# Side-chain changes in a minibinder against a 4-oxalocrotonate tautomerase-like protein

The starting design is a helical minibinder of 65 residues with no reliably predicted position on its target, a 4-oxalocrotonate tautomerase-like domain-containing protein from Actinomycetota. All structures and binding effects described here are computed estimates that await experimental testing.

Target sequence: MPMIRLTAPAGSLTEEGRHGVQRELAAVLLRWEGAPDTAFFRGQAWSYLVELPEGAQVTAEDEEPRFLVEVTVPQSALSQRRKSGLVEEVTRAVLGAAGLGAEGALRVWVLVHEQPDGTWGAGGSVVRYADLVALAKEQRADA

Starting binder sequence: SIEEEYQATLWEARYLLVELKENGASPETIARVEQAMEALDDGPPEARRRARDFLRRLIDYAASQ

Predicted complex (target, then binder):
Amino acid sequence: MPMIRLTAPAGSLTEEGRHGVQRELAAVLLRWEGAPDTAFFRGQAWSYLVELPEGAQVTAEDEEPRFLVEVTVPQSALSQRRKSGLVEEVTRAVLGAAGLGAEGALRVWVLVHEQPDGTWGAGGSVVRYADLVALAKEQRADA
Amino acid sequence: SIEEEYQATLWEARYLLVELKENGASPETIARVEQAMEALDDGPPEARRRARDFLRRLIDYAASQ
């Protein structure tokens, strides 16, 4: 049930990067979060690209491109070690999609938000994380 | 694979930990679960196996309540 959103200025990603980065980010997120690799749980790892029109992003100093990645995961889904690994891998994926080398890493921010249990609505209902665990066990039993 | 089983146990343990905290489990119980999760996530093979065994028993007990 994780989500990842990349916000990037228009024209800042290569054509190949725009085409593939969202699928790559979804796969990276699911792997670090560690949910079962089933069609259902792959479908619960959402990935968005938000491209900003010209002039919609600046810094206090300049108008140079900046890339914002926002990750939302269930509470306690990621240890500090896993957050570090996720941040590092997501940064590399964004740099690759932007055609930038490692020197561009400071242009990328990755924020990890933990969603408290009882505050995640899906399909019109609040999903408790214990119910998600029960579903995962059922899907492993069917394998 | 054993790695798949370890990842499944760790994933389930994260949600067990949330439930324990919400239900007022003792700080000692919470600390033991957190330590086992760290050992399973990033420990040497023997520590990973013992941590999996501990967490799996606790997960299965909680599910039976």

Each candidate is made from the best design so far and compared with it. Changes always refer to binder residues.

## Trp11Asn

Following Trp11Asn, the complex is predicted to show impaired binding. The change replaces a large aromatic ring in helix 1 with a small amide. Lost nonpolar surface may be the cause, but neither version is placed reliably enough to tell. Trp11 stays.

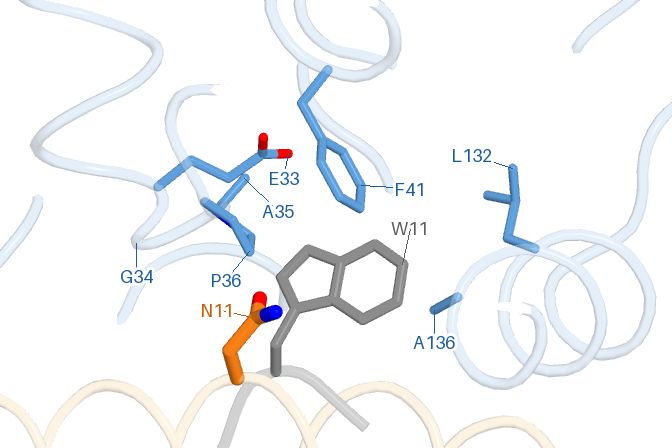
Trp11Asn, with the old side chain in gray, the new one in orange, and target residues including Glu33, Gly34, Phe41 and Leu132 in blue. Only one of the repeated predictions is pictured each time, with dashes for its possible hydrogen bonds; the text counts only contacts that most of the models share.

## Glu12Gly + Glu22Asp

The sequence containing Glu12Gly + Glu22Asp is expected to bind more loosely. Both positions lie in helix 1, and glycine and aspartate each favor a helix less than glutamate does. The helix may be destabilized, although no dependable contacts are available and the two effects cannot be separated. Neither change is kept.

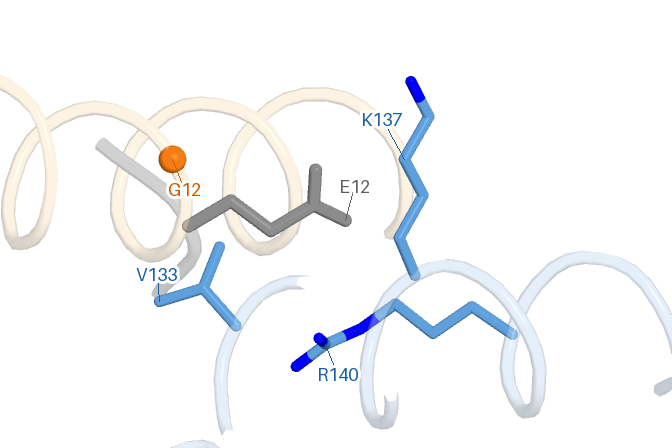
Glu12Gly with target Val133, Lys137 and Arg140.

## Asp42Tyr

The computed outcome for Asp42Tyr, relative to the best design so far, is a wash. Exchanging a loop carboxylate for an aromatic ring leaves the binder without a settled placement, and Asp42 is retained.

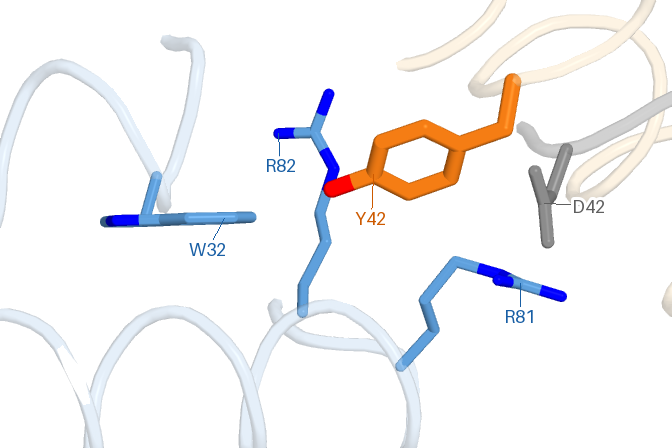
Asp42Tyr with target Trp32, Arg81 and Arg82.

## Glu12Gln

After Glu12Gln, the modelled complex shows weaker binding. Glutamine keeps the size of this helix 1 side chain but removes its charge. The acid may therefore be useful, though the uncertain docking identifies no partner for it. Glu12 stays.

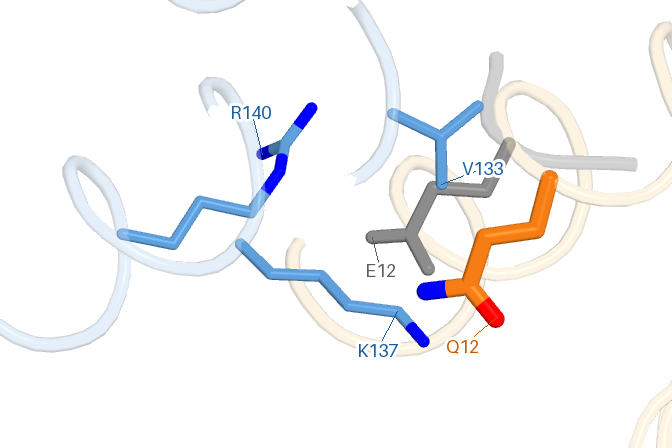
Glu12Gln with target Val133, Lys137 and Arg140.

## Glu19Leu

The candidate carrying Glu19Leu is predicted to hold the target less tightly. Leucine puts a nonpolar group in place of a charge on helix 1. With neither version reliably docked, contacts cannot explain the loss, and the change is dropped.

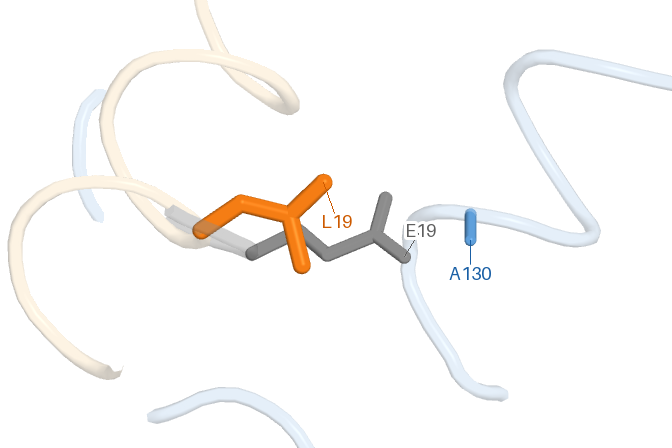
Glu19Leu with target Ala130.

## Ala8Tyr

For Ala8Tyr, the predicted result is neither a gain nor a loss. The much larger side chain on helix 1 does not establish a defined interface, so Ala8 remains.

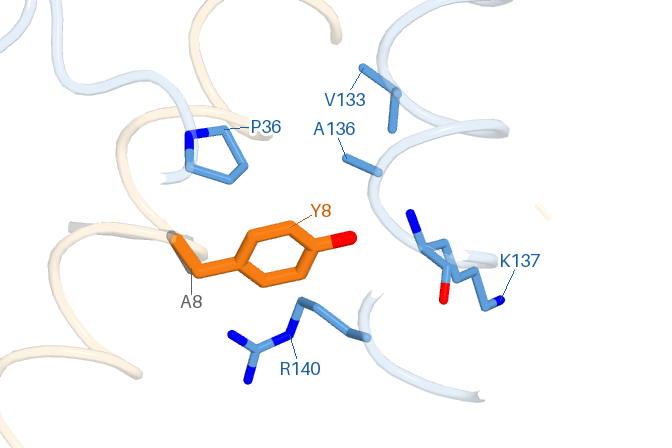
Ala8Tyr with target Pro36, Val133, Ala136, Lys137 and Arg140.

## Asp41Gln

Following Asp41Gln, computed binding is impaired. A short acid in helix 2 becomes a longer, neutral amide. The missing charge could matter, but the binder's position is uncertain both before and after, and the change is not adopted.

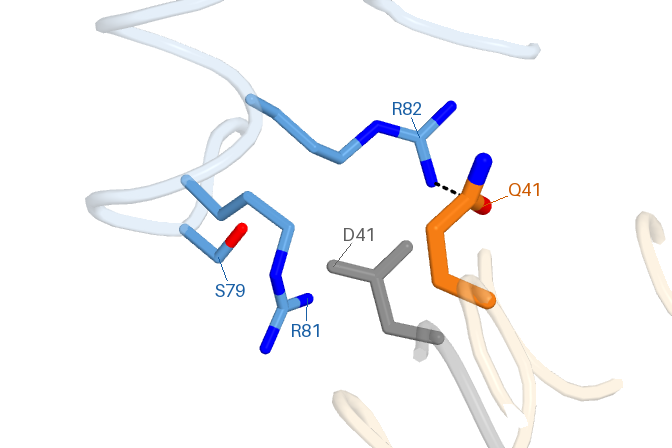
Asp41Gln with target Ser79, Arg81 and Arg82.

## Arg14Asp + Tyr15Asp

The sequence containing Arg14Asp + Tyr15Asp is modelled as a looser binder. Adjacent aspartates replace a basic and an aromatic residue, which may destabilize the already acidic helix 1. There is no trustworthy docking to check this against, and neither change can be blamed alone. Both are discarded.

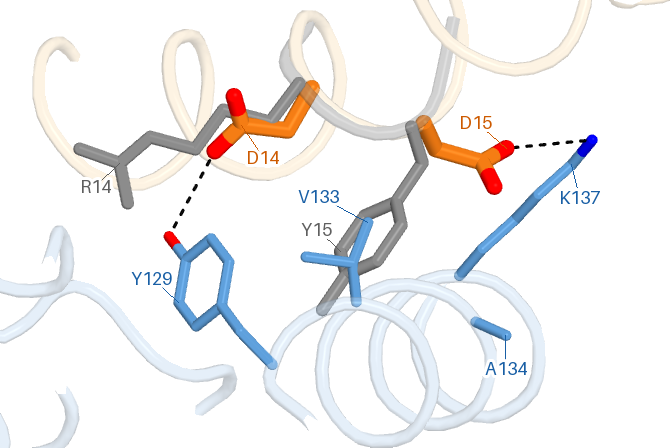
Arg14Asp + Tyr15Asp, with the old binder laid onto the new pose, and target Tyr129, Val133, Ala134 and Lys137.

## Ala8Glu

Against the best design so far, Ala8Glu comes out about even in predicted binding. Like tyrosine at this helix 1 position, glutamate leaves the placement unresolved. The starting sequence is still the one carried forward.

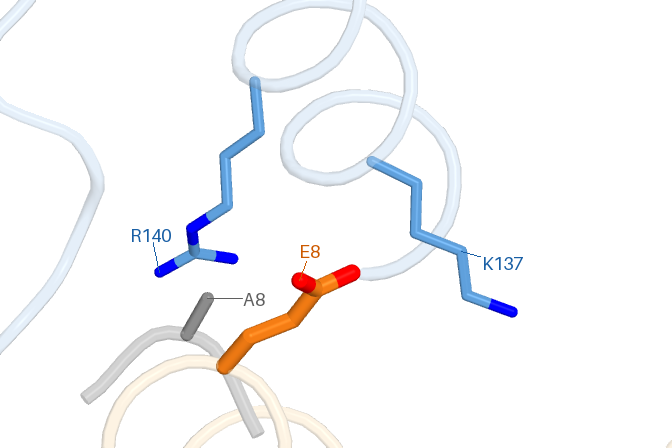
Ala8Glu with target Lys137 and Arg140.

## Gln7Glu

Following Gln7Glu, the complex shows greatly improved predicted binding. The binder now adopts a defined position, in which Glu7 on helix 1 forms a salt bridge with Arg82 on a target helix. Glutamine and glutamate have nearly the same shape, so the new negative charge is the likely cause: pairing with the arginine may favor one orientation over its competitors. This candidate becomes the best design so far.

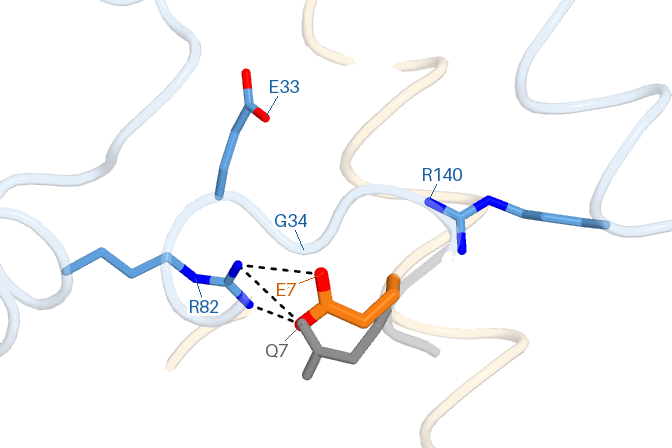
Gln7Glu with target Glu33, Gly34, Arg82 and Arg140.

## Trp11Lys

The sequence containing Trp11Lys is predicted to bind far more loosely. Before the change, binder Trp11 hydrogen bonds to the backbone of target Glu33 and Gly34. It also rests against those residues and against target Ala35, Phe41, Leu132, Val133 and Ala136.

This largely nonpolar pocket suits an indole ring, which combines a broad face with a hydrogen bond donor. Lysine is flexible and charged and probably fills it poorly. The defined placement disappears, and Trp11 is kept.

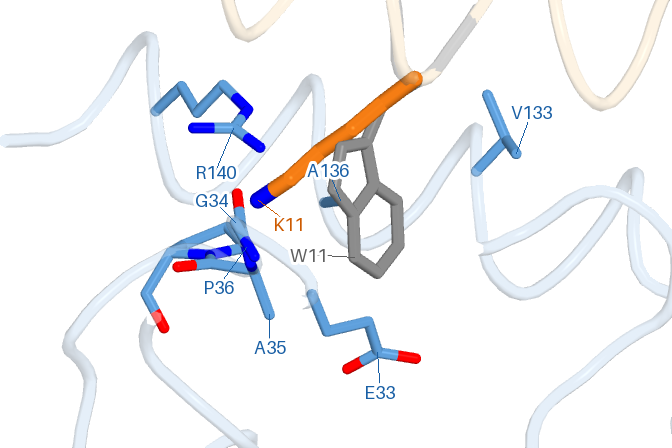
Trp11Lys, laid onto the earlier design's pose, with target residues including Glu33, Gly34, Val133 and Ala136.

## Tyr15Val + Asp41Glu

The computed outcome for Tyr15Val + Asp41Glu is a gain over the best design so far. On helix 1, Tyr15 contacts target Ala130, whereas the smaller Val15 meets both Ala130 and Val133, a plausible match of compact nonpolar groups. On helix 2, Glu41 preserves the aspartate's hydrogen bond to target Ser79 and its salt bridges with Arg81 and Arg82. It gives up a backbone hydrogen bond to Arg81 but now lies against that residue as well as Arg82.

Elsewhere, binder Glu7 gains contact with target Gly34, binder Trp11 loses contact with target Leu132, and binder Arg14 loses a salt bridge with target Glu33. Better packing may outweigh these losses, but the benefit cannot be assigned to either change alone. Both are carried forward.

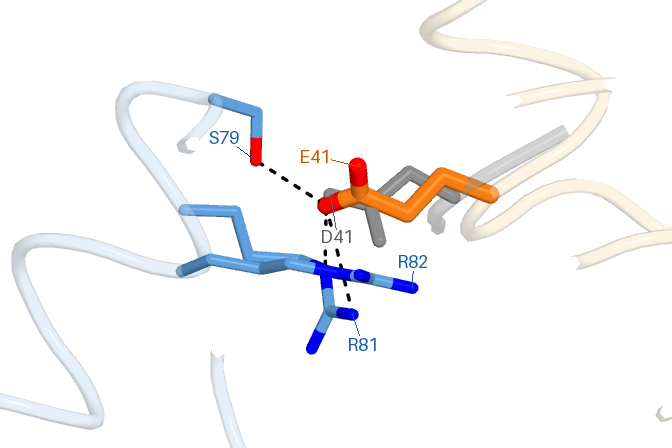
Asp41Glu with target Ser79, Arg81 and Arg82.

## Trp11Asn in the Glu7, Val15, Glu41 background

With Trp11Asn in this background, the modelled complex shows severely impaired binding. The tryptophan being replaced hydrogen bonds to the target backbone at Glu33 and Gly34 and sits among target Ala35, Phe41, Val133, Ala136 and Arg140. With asparagine, the binder no longer docks reliably. An amide can also donate hydrogen bonds, so the ring's reach and nonpolar bulk appear to be what is missing. The change is again rejected.

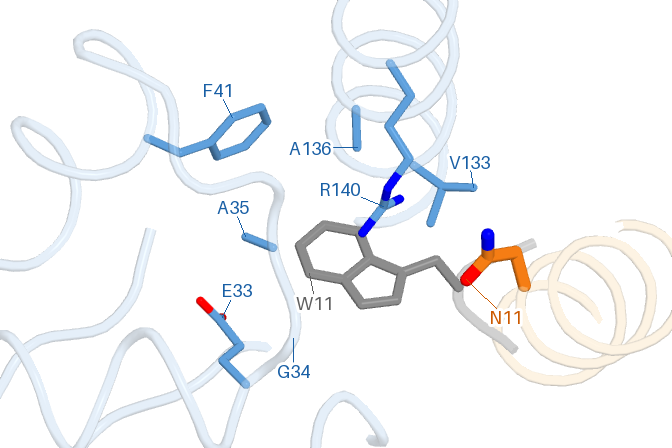
Trp11Asn with target residues including Glu33, Gly34, Phe41, Val133 and Arg140.

## Glu4Gly + Trp11Arg

The candidate carrying Glu4Gly + Trp11Arg is expected to bind much less tightly. Binder Glu4, early in helix 1, only grazes target Arg140, while Trp11 occupies the pocket. Once both are replaced, no dependable placement remains. Arginine would bring a positive charge into a nonpolar site bordered by target Arg140. The single changes at position 11 suggest that losing tryptophan is enough to explain the result, although glycine may also loosen the helix. Neither change is kept.

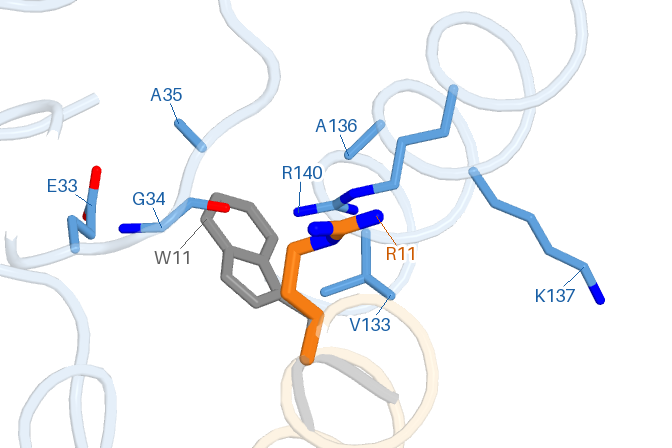
Trp11Arg, laid onto the earlier design's pose, with target residues including Glu33, Val133, Lys137 and Arg140.

## Arg14Ala

Relative to the best design so far, Arg14Ala gives a large predicted gain. Arg14 on helix 1 hydrogen bonds to the backbone of target Glu33 and Ala77 and leans on Ser76 and Ala77, but it also holds its positive charge close to target Arg82. Alanine keeps only the contact with Ser76. New packing appears between binder Glu7 and target Arg140, binder Val15 and target Tyr129, and binder Leu17 and target Ser76, while binder Glu12 parts from target Val133.

Relief of charge repulsion and a closer fit of the helix probably outweigh the lost hydrogen bonds. Arg14Asp also removes the positive charge, yet the earlier candidate containing it fares worse. That candidate includes Tyr15Asp, lacks Glu7 and uses a poorer helix former, so the cases are not directly comparable. Ala14 is carried forward.

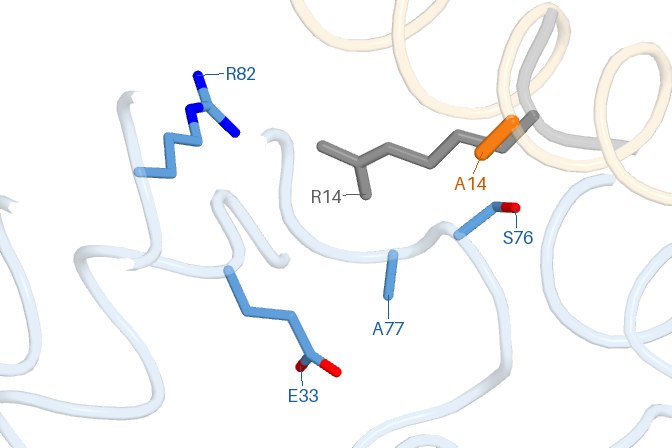
Arg14Ala with target Glu33, Ser76, Ala77 and Arg82.

## Glu7Asp + Trp11Asp

Following Glu7Asp + Trp11Asp, predicted binding is sharply impaired. The binder shifts on the target. Whereas Glu7 pairs with target Arg82 and touches Gly34 and Arg140, the shorter Asp7 pairs with Arg81 and rests against Arg82. Asp11 trades the tryptophan's pocket contacts for a salt bridge with target Arg82 and a hydrogen bond to Tyr129.

Binder Ala14 and Leu17 separate from target Ser76, and binder Val18 from target Gln75. Binder Glu12 reaches target Lys137 and binder Glu41 gains a hydrogen bond to the backbone of target Arg81, but binder Arg48 now approaches the like charge of that arginine. The new polar contacts apparently cannot replace the lost packing, though the effect of Glu7Asp alone is unknown. Both changes are discarded.

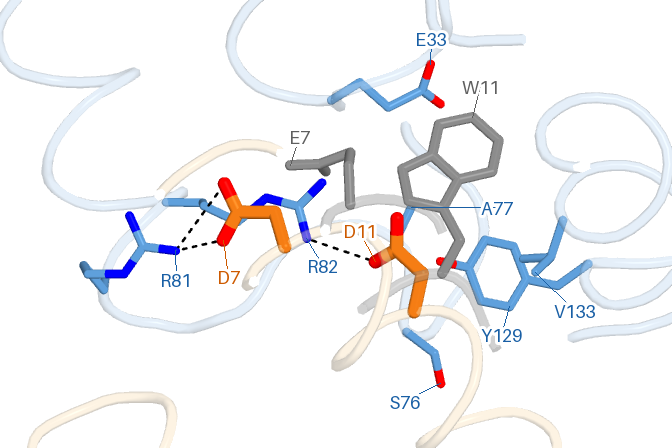
Glu7Asp + Trp11Asp with target residues including Glu33, Ser76, Arg81, Arg82 and Tyr129.

## Gln7Glu + Arg14Ala + Tyr15Val + Asp41Glu

The best design overall combines Gln7Glu + Arg14Ala + Tyr15Val + Asp41Glu. It is predicted to bind far better than the starting design, and its interface is modelled with confidence.

Final binder sequence: SIEEEYEATLWEAAVLLVELKENGASPETIARVEQAMEALEDGPPEARRRARDFLRRLIDYAASQ

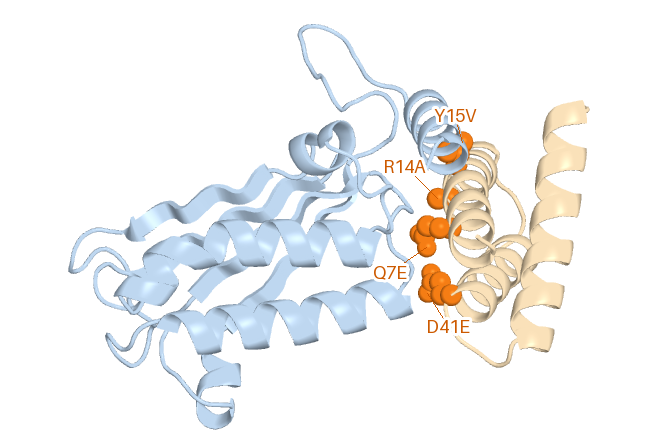
The whole final complex, with the target in pale blue, the binder in pale orange and the side chains that differ from the start as orange spheres.

The predictions favor a tryptophan at binder position 11, hydrogen bonded to the target backbone at Glu33 and Gly34 and seated against Phe41, Leu132, Val133 and Ala136. Further along helix 1, they favor a small residue at position 14, where alanine meets target Ser76. Aliphatic side chains complete this face, with binder Val15 against target Tyr129, Ala130 and Val133, and binder Leu17 and Val18 against the target loop at Ser76 and Gln75, respectively.

They also favor acidic side chains around target Arg81 and Arg82. Binder Glu7 pairs with Arg82, Glu41 with both arginines and Asp42 with Arg81, while binder Glu38 hydrogen bonds to the target backbone at Gln80 and Arg81. Support is most direct for Glu7, Trp11 and Ala14, each tested by a single change. Val15 and Glu41 are supported only as a pair, and Leu17, Val18, Glu38 and Asp42 only by their modelled contacts.

The predictions disfavor small polar or charged replacements for Trp11 and a bulky positive side chain beside target Arg82. More tentatively, because those candidates lack a defined interface, they also disfavor removing the acids at binder positions 12, 19 and 41.